# Shaping a minibinder against a Vibrio helix-turn-helix protein

A phenylalanine sits near the end of the target's chain, capping a helical stripe of isoleucines and leucines with arginines alongside. The target is a helix-turn-helix domain-containing protein from Vibrio, and a 65-residue minibinder lays two helices against that stripe. All structures and binding effects here are computed, not measured.

Target sequence: MQFDGILISSSDEPVILIKDKNIEYKLSSPERLILLCLLENENELMTYEYLMQVGWGVSSSSAKASLSVSVCNLRRYLKYSNFRIVTVRKEGYLLSHVGMQYGLIRRLIKRIISRFSQLIYK

Starting binder: SNEEREELMDEIFDLLEEIEELLDELEALKAAGGEGTSKYRRIFRRAMRNFKKLMRLFKKLIALQ

That phenylalanine is the target's F116. Each variant adds mutations to the incumbent, the best design so far, and is compared with it.

## D24→N + L54→F + L61→I

Do these mutations do anything to binding at all? Yes, they are predicted to weaken it. On the binder's first helix, N24 trades salt bridges with the target's R89 and R115 for a hydrogen bond to R115. On the second, F54 settles against target I105 and I109, and I61 still meets Y102. Binder I12, F13 and L16 lose hydrophobic contacts, perhaps because the new ring crowds the interface. The start remains the incumbent.

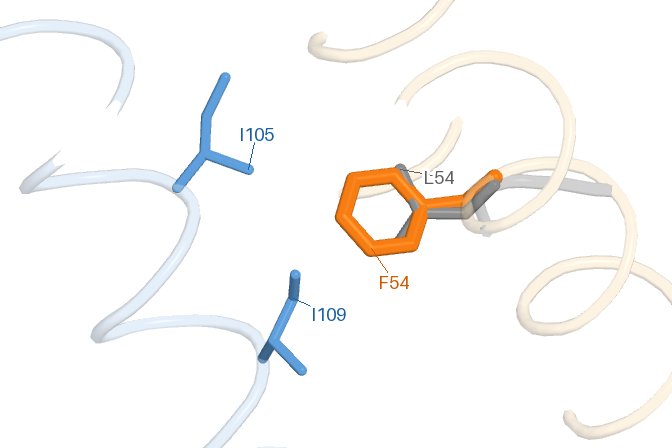
L54→F beside target I105 and I109, with the old binder laid onto the new pose, the old side chain gray, the new one orange and target residues blue. The close-ups each come from a single predicted structure, whose polar contacts are dashed; the discussion ignores those that don't recur across predictions.

## E6→L + E20→F + I62→L

Does this variant show enhanced affinity over the incumbent? No, predicted affinity is comparable. Binder L6 gives up a salt bridge to target R84 but reaches V98. F20 exchanges salt bridges with target R111 and R115 for a broad nonpolar contact that includes L108 and I112, while L62 finds Y102. Lost charge pairs may offset the added burial, and nothing is kept.

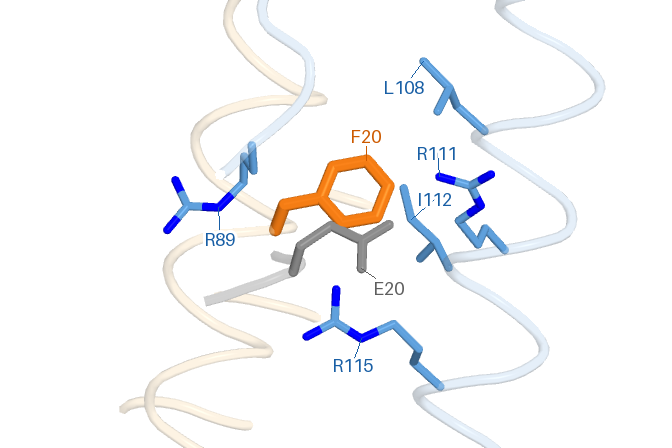
E20→F among target R89, L108, R111, I112 and R115.

## L23→H + F44→L

What is the expected effect on binding? A large loss. Binder H23 hydrogen-bonds to target R115 but leaves I112, and the smaller L44 holds F116 while losing I120. Binder M48 also slips off F116. Both mutations plausibly thin the hydrophobic cover around that ring, and both are dropped.

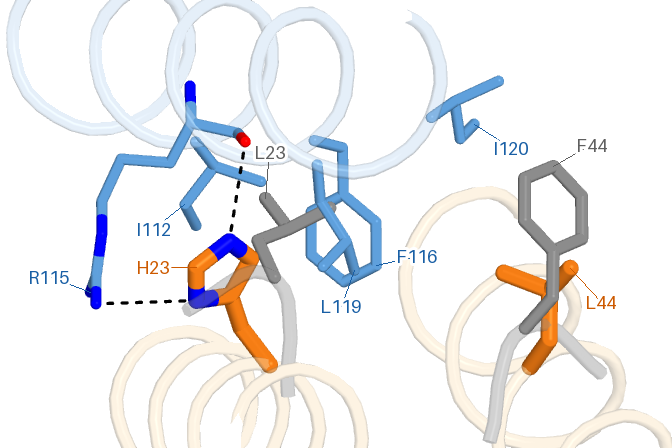
L23→H and F44→L around target I112, R115, F116, L119 and I120.

## E6→L + F13→H + E20→D

Does this trio change binding? Yes, the prediction is that it strengthens it. Binder L6 rests on target V98. H13 gives up the phenylalanine's contacts with target R84, L104 and I105, but stays against V86 and hydrogen-bonds to Q101. The shorter D20 keeps the R115 salt bridge, adds a backbone hydrogen bond and lies against R89.

Binder E17 also engages target R75 and T87, and E27 pairs with R89. This polar flank seems to suit polar partners, though no single mutation can take the credit. All three enter the new incumbent.

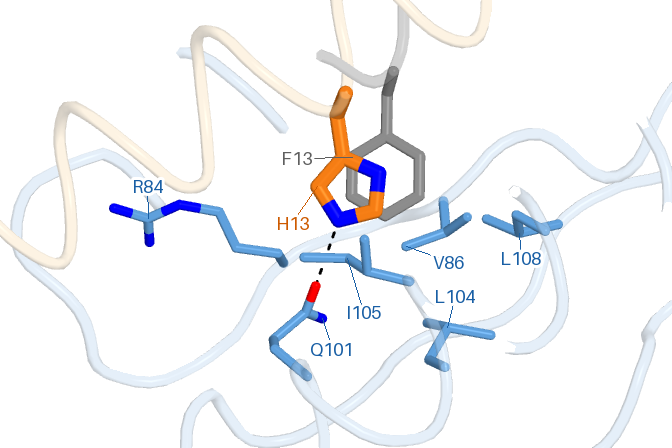
F13→H near target R84, V86, Q101, L104, I105 and L108.

## R5→V + L23→W

Is affinity enhanced over the incumbent? No, modelled affinity is greatly diminished. Binder position 5 goes from grazing target V98 to making no lasting contact. W23 adds L119 to the leucine's partners, R115 and F116, but binder E27 loses R89 and L119, and D20 loses its backbone hydrogen bond. The bulky indole may displace its neighbors. Neither mutation stays.

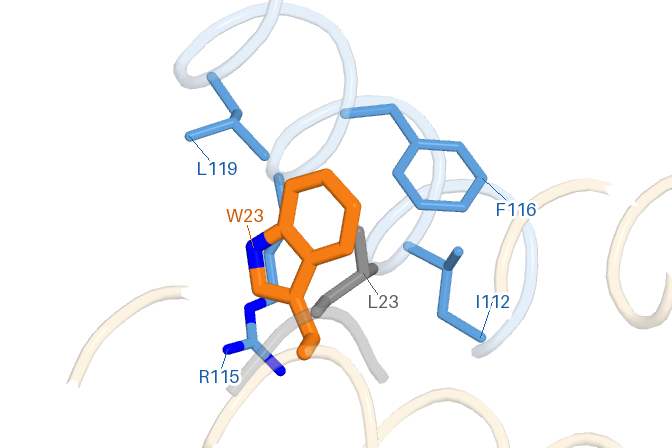
L23→W with target I112, R115, F116 and L119.

## D10→Y + I12→Q + D24→I + F51→Y

What should these mutations do to binding? They are expected to diminish it severely, and the complex cannot be placed reliably. In the incumbent, binder D10 pairs with target K79 and R84, and D24 with R89 and R115. I12 covers I105, and F51 covers I112, I113 and F116. Removing those acids while putting polar groups on the hydrophobic stripe is a likely cause. The variant is set aside.

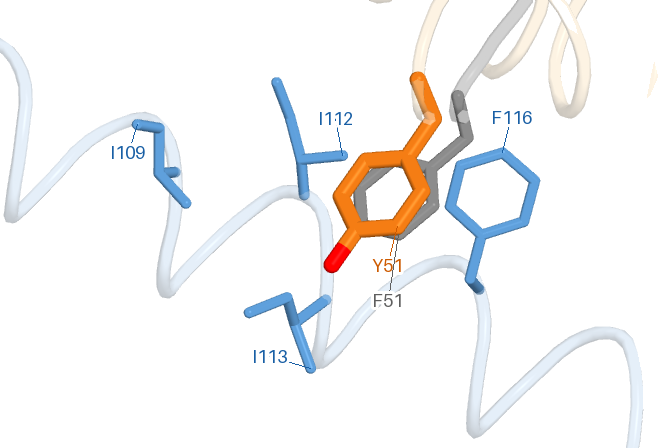
F51→Y alongside target I109, I112, I113 and F116.

## K30→Q + L54→Q + F58→Q

Do three glutamines make any difference? Yes, they weaken predicted binding. Binder Q30 preserves the hydrogen bond to target L119's backbone. On the second helix, however, L54 covered target I109 and F58 spanned Y102, I105, R106 and I109, whereas the glutamines only skim the isoleucines. Amides are probably poor partners for this oily surface, and the incumbent stands.

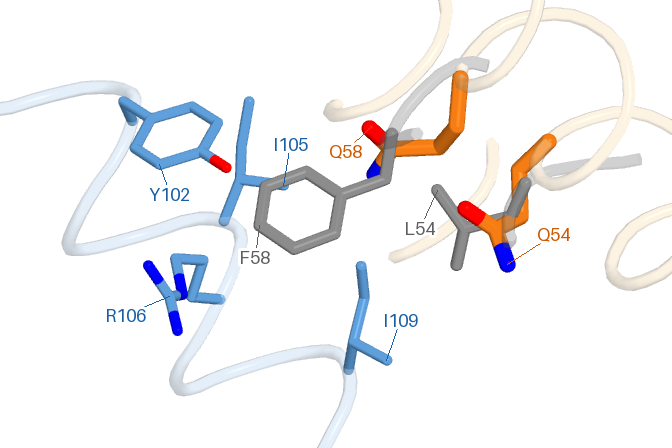
F58→Q and L54→Q facing target Y102, I105, R106 and I109.

## D10→F + L16→D + I19→G + F44→M

Does this variant improve on the incumbent's affinity? No, computed affinity drops sharply, with no trustworthy arrangement of the complex. Binder L16 covered target L108, I19 covered I112, and F44 met F116 and I120. Aspartate brings charge to that stripe, glycine removes a side chain and can loosen a helix, and F10 cannot form D10's salt bridges. Any of these could contribute, and none is kept.

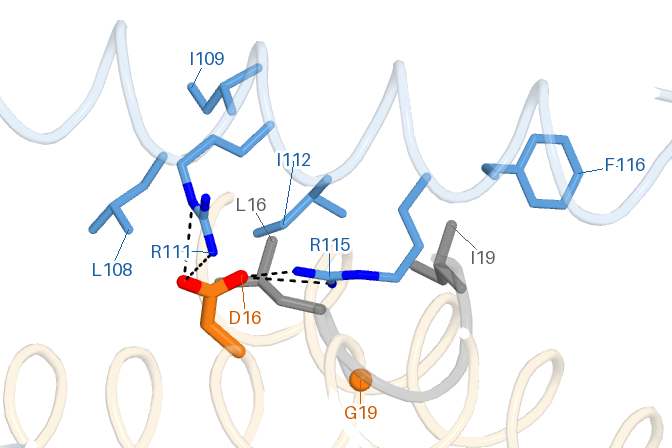
L16→D and I19→G opposite target L108, I109, R111, I112, R115 and F116.

## L57→T + F58→Y

What is this pair expected to do? Enhance binding. Binder position 57 has no persistent target contact before or after. Y58 retains target I105 and I109 but leaves Y102 and R106, while binder R5 and M9 move onto Y102, and M9 onto I105 too. Unlike glutamine, tyrosine preserves a ring over the isoleucines, although the contacts do not fully explain the gain. Both mutations carry forward.

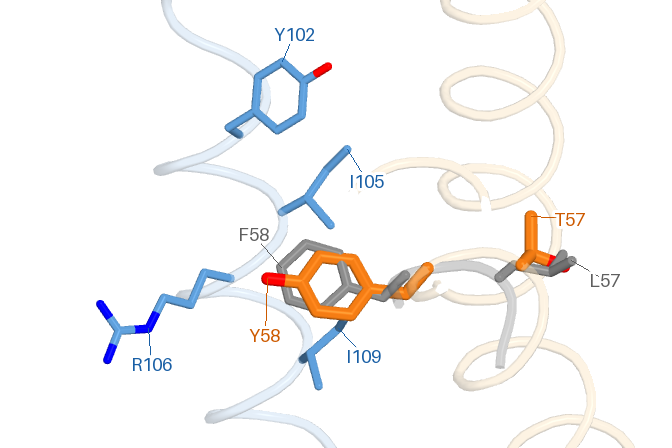
F58→Y and L57→T near target Y102, I105, R106 and I109.

## H13→F + M55→G

Does this pair affect binding at all? Yes, it is predicted to weaken it greatly. Binder F13 adds contacts with target L104, I105 and L108 but cannot hydrogen-bond to Q101. G55 abandons the methionine's contact with target I109 and may destabilize the second helix. The two effects cannot be separated, and the incumbent holds.

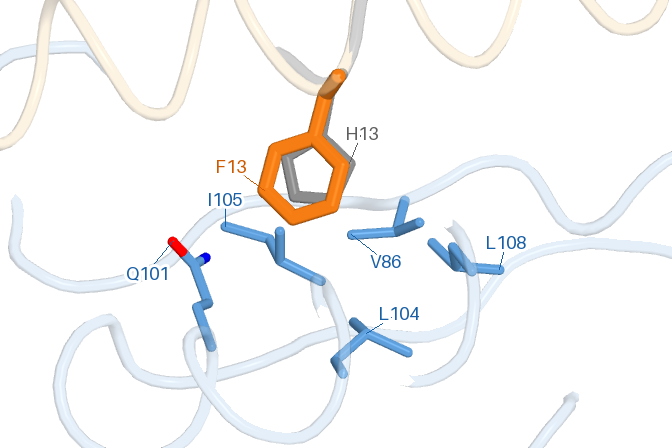
H13→F among target V86, Q101, L104, I105 and L108.

## E3→L + L6→Q + D10→E

Does this variant bind more tightly than the incumbent? No, it is modelled as far weaker. Binder L3 trades a salt bridge with target K21 for contact with Y80. Q6 leaves V98 for hydrogen bonds with target S81 and R84. E10 keeps its charge yet loses the R84 salt bridge, suggesting that side-chain length matters here. All three are discarded.

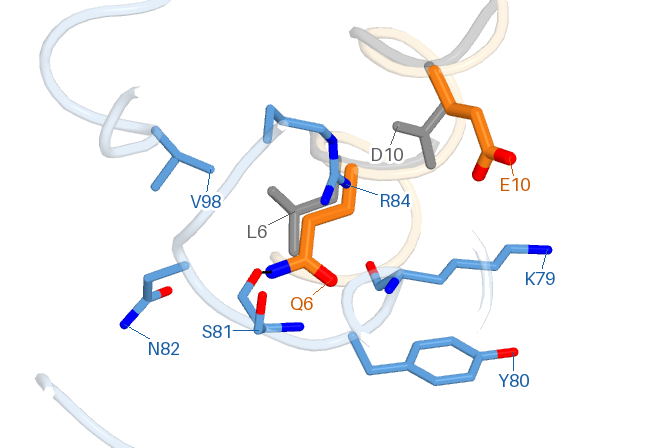
L6→Q and D10→E near target K79, Y80, S81, N82, R84 and V98.

## H13→N + L23→F + D24→E + K30→S

What effect should we expect here? Much weaker binding. Binder N13 loses the hydrogen bond to target Q101, E24 keeps R89 but loses R115, and S30 no longer reaches L119's backbone. F23 adds target I112 and L119, yet binder D20's backbone hydrogen bond disappears, as it did with W23. Extra hydrophobic contact apparently cannot repay the polar losses, so the incumbent stays.

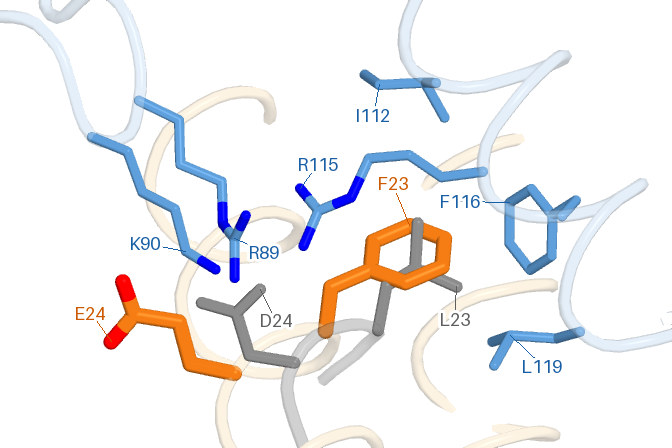
L23→F and D24→E with target R89, K90, I112, R115, F116 and L119.

## L6→W + I19→V + A47→G

Do these mutations shift binding? Yes, they weaken it substantially in the prediction. Binder W6 spreads from target V98 across N82, F83, R84 and Q101, and hydrogen-bonds to S81's backbone. V19 keeps I112 and adds F116, while G47 loses most of the alanine's contact with F116. Binder E17 and E27 lose salt bridges, possibly because the tryptophan shifts the first helix. Nothing carries forward.

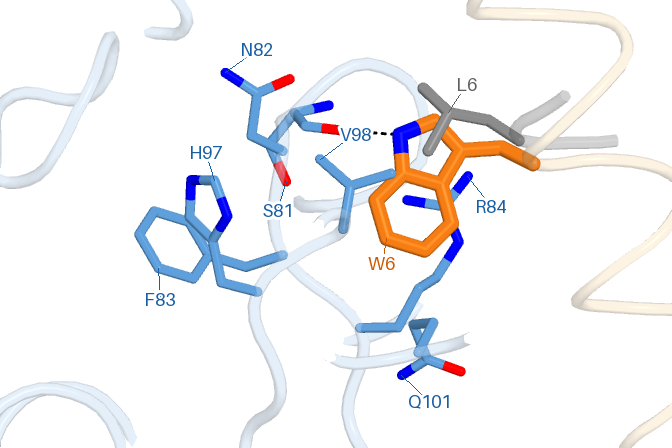
L6→W beside target S81, N82, F83, R84, H97, V98 and Q101.

## D10→S + E17→Q + A47→I

Is this variant's affinity higher than the incumbent's? No, predicted affinity is much lower. Binder S10 lets go of target R84, and Q17 loses both the R75 salt bridge and the T87 hydrogen bond. I47 still touches target F116, but binder F51 no longer does, hinting at crowding. Neutralizing acids that face arginines is probably costly, and the incumbent remains.

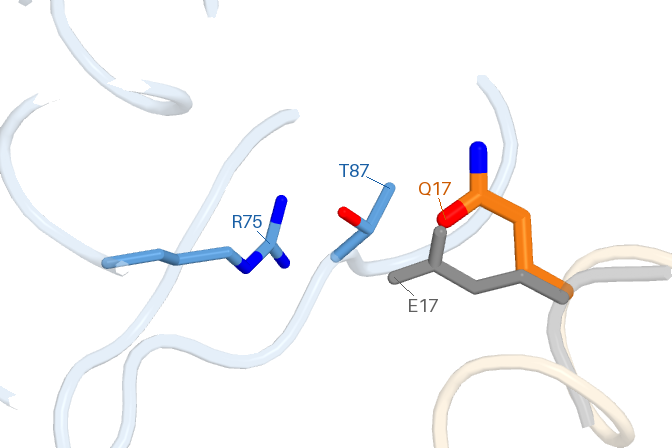
E17→Q next to target R75 and T87.

## N2→R + R5→E + L26→A

What is the expected effect of this set? It should enhance binding. Binder N2 only brushed target N82, whereas R2 hydrogen-bonds to it and touches V98. E5 forms a hydrogen bond with target Y102, which R5 merely leaned against, and the smaller A26 still meets L119. The new bonds may secure the beginning of the first helix. This variant becomes the incumbent.

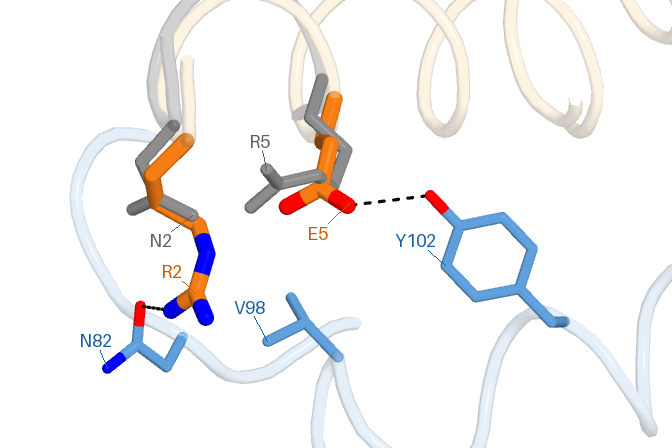
N2→R and R5→E with target N82, V98 and Y102.

## M9→I + D14→A + E27→Q + R45→D

Do these changes do anything to binding? Yes, they strengthen it, by prediction. Binder I9 keeps target Q101 and I105 but loses V98 and Y102. Q27 replaces a salt bridge to target R115 with a hydrogen bond and leaves L119. Positions 14 and 45 have no stable target contact in either form. The contacts do not explain this gain, though alanine's preference for helices could help. All four are kept.

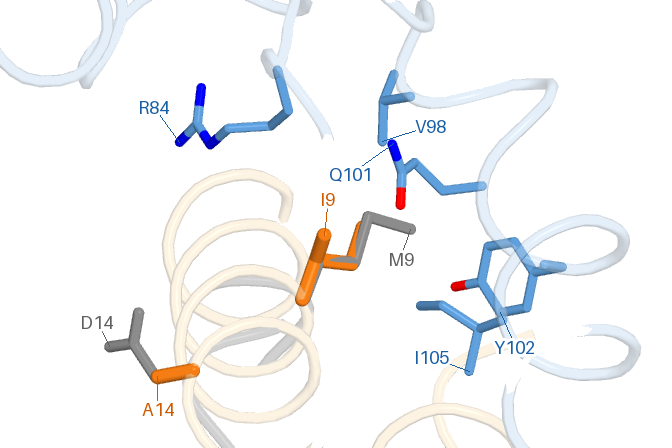
M9→I and D14→A near target R84, V98, Q101, Y102 and I105.

## What the target wants

That last variant is the best overall, with a confidently modelled interface and far stronger predicted binding than the start.

Final binder: SREEELELIDEIHALLEEIDELLDEAQALKAAGGEGTSKYRRIFDRAMRNFKKLMRTYKKLIALQ

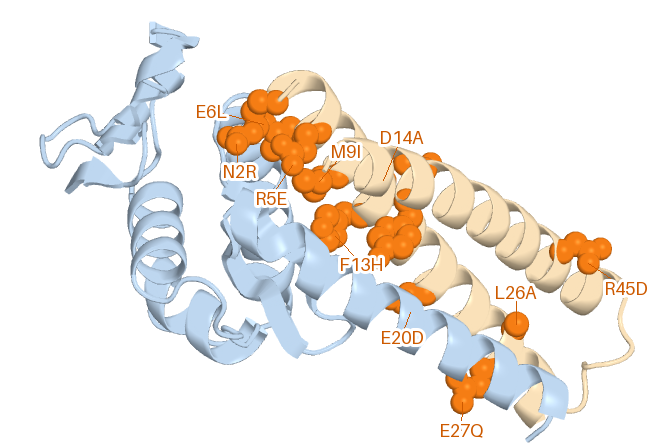
The whole final complex, with the target pale blue, the binder pale orange and side chains that differ from the start as orange spheres.

The predictions favor continuous hydrophobic cover for the target's stripe. Binder I9, I12, L16, I19, L54, M55 and Y58 line target I105, L108, I109 and I112, while L23, F44, A47, M48 and F51 surround F116. Position 58 does well with an aromatic ring, and position 23 with leucine, since every variant placing a ring there fares far worse.

Along the basic flank, they favor acids: binder D10 for target R84, E17 for R75, and D20 and D24 for the region around R89 and R115. Every variant replacing D10 or D24 loses ground, even with glutamate. Hydrogen bonds complete the interface, from binder R2 to target N82, E5 to Y102, H13 to Q101, Q27 to R115 and K30 to L119's backbone.

Because the mutations come in groups, these preferences are inferences. The predictions argue against glycine in the contacting helices, glutamine or aspartate on the hydrophobic stripe, and bulky rings that add contacts while disrupting neighboring salt bridges and hydrogen bonds.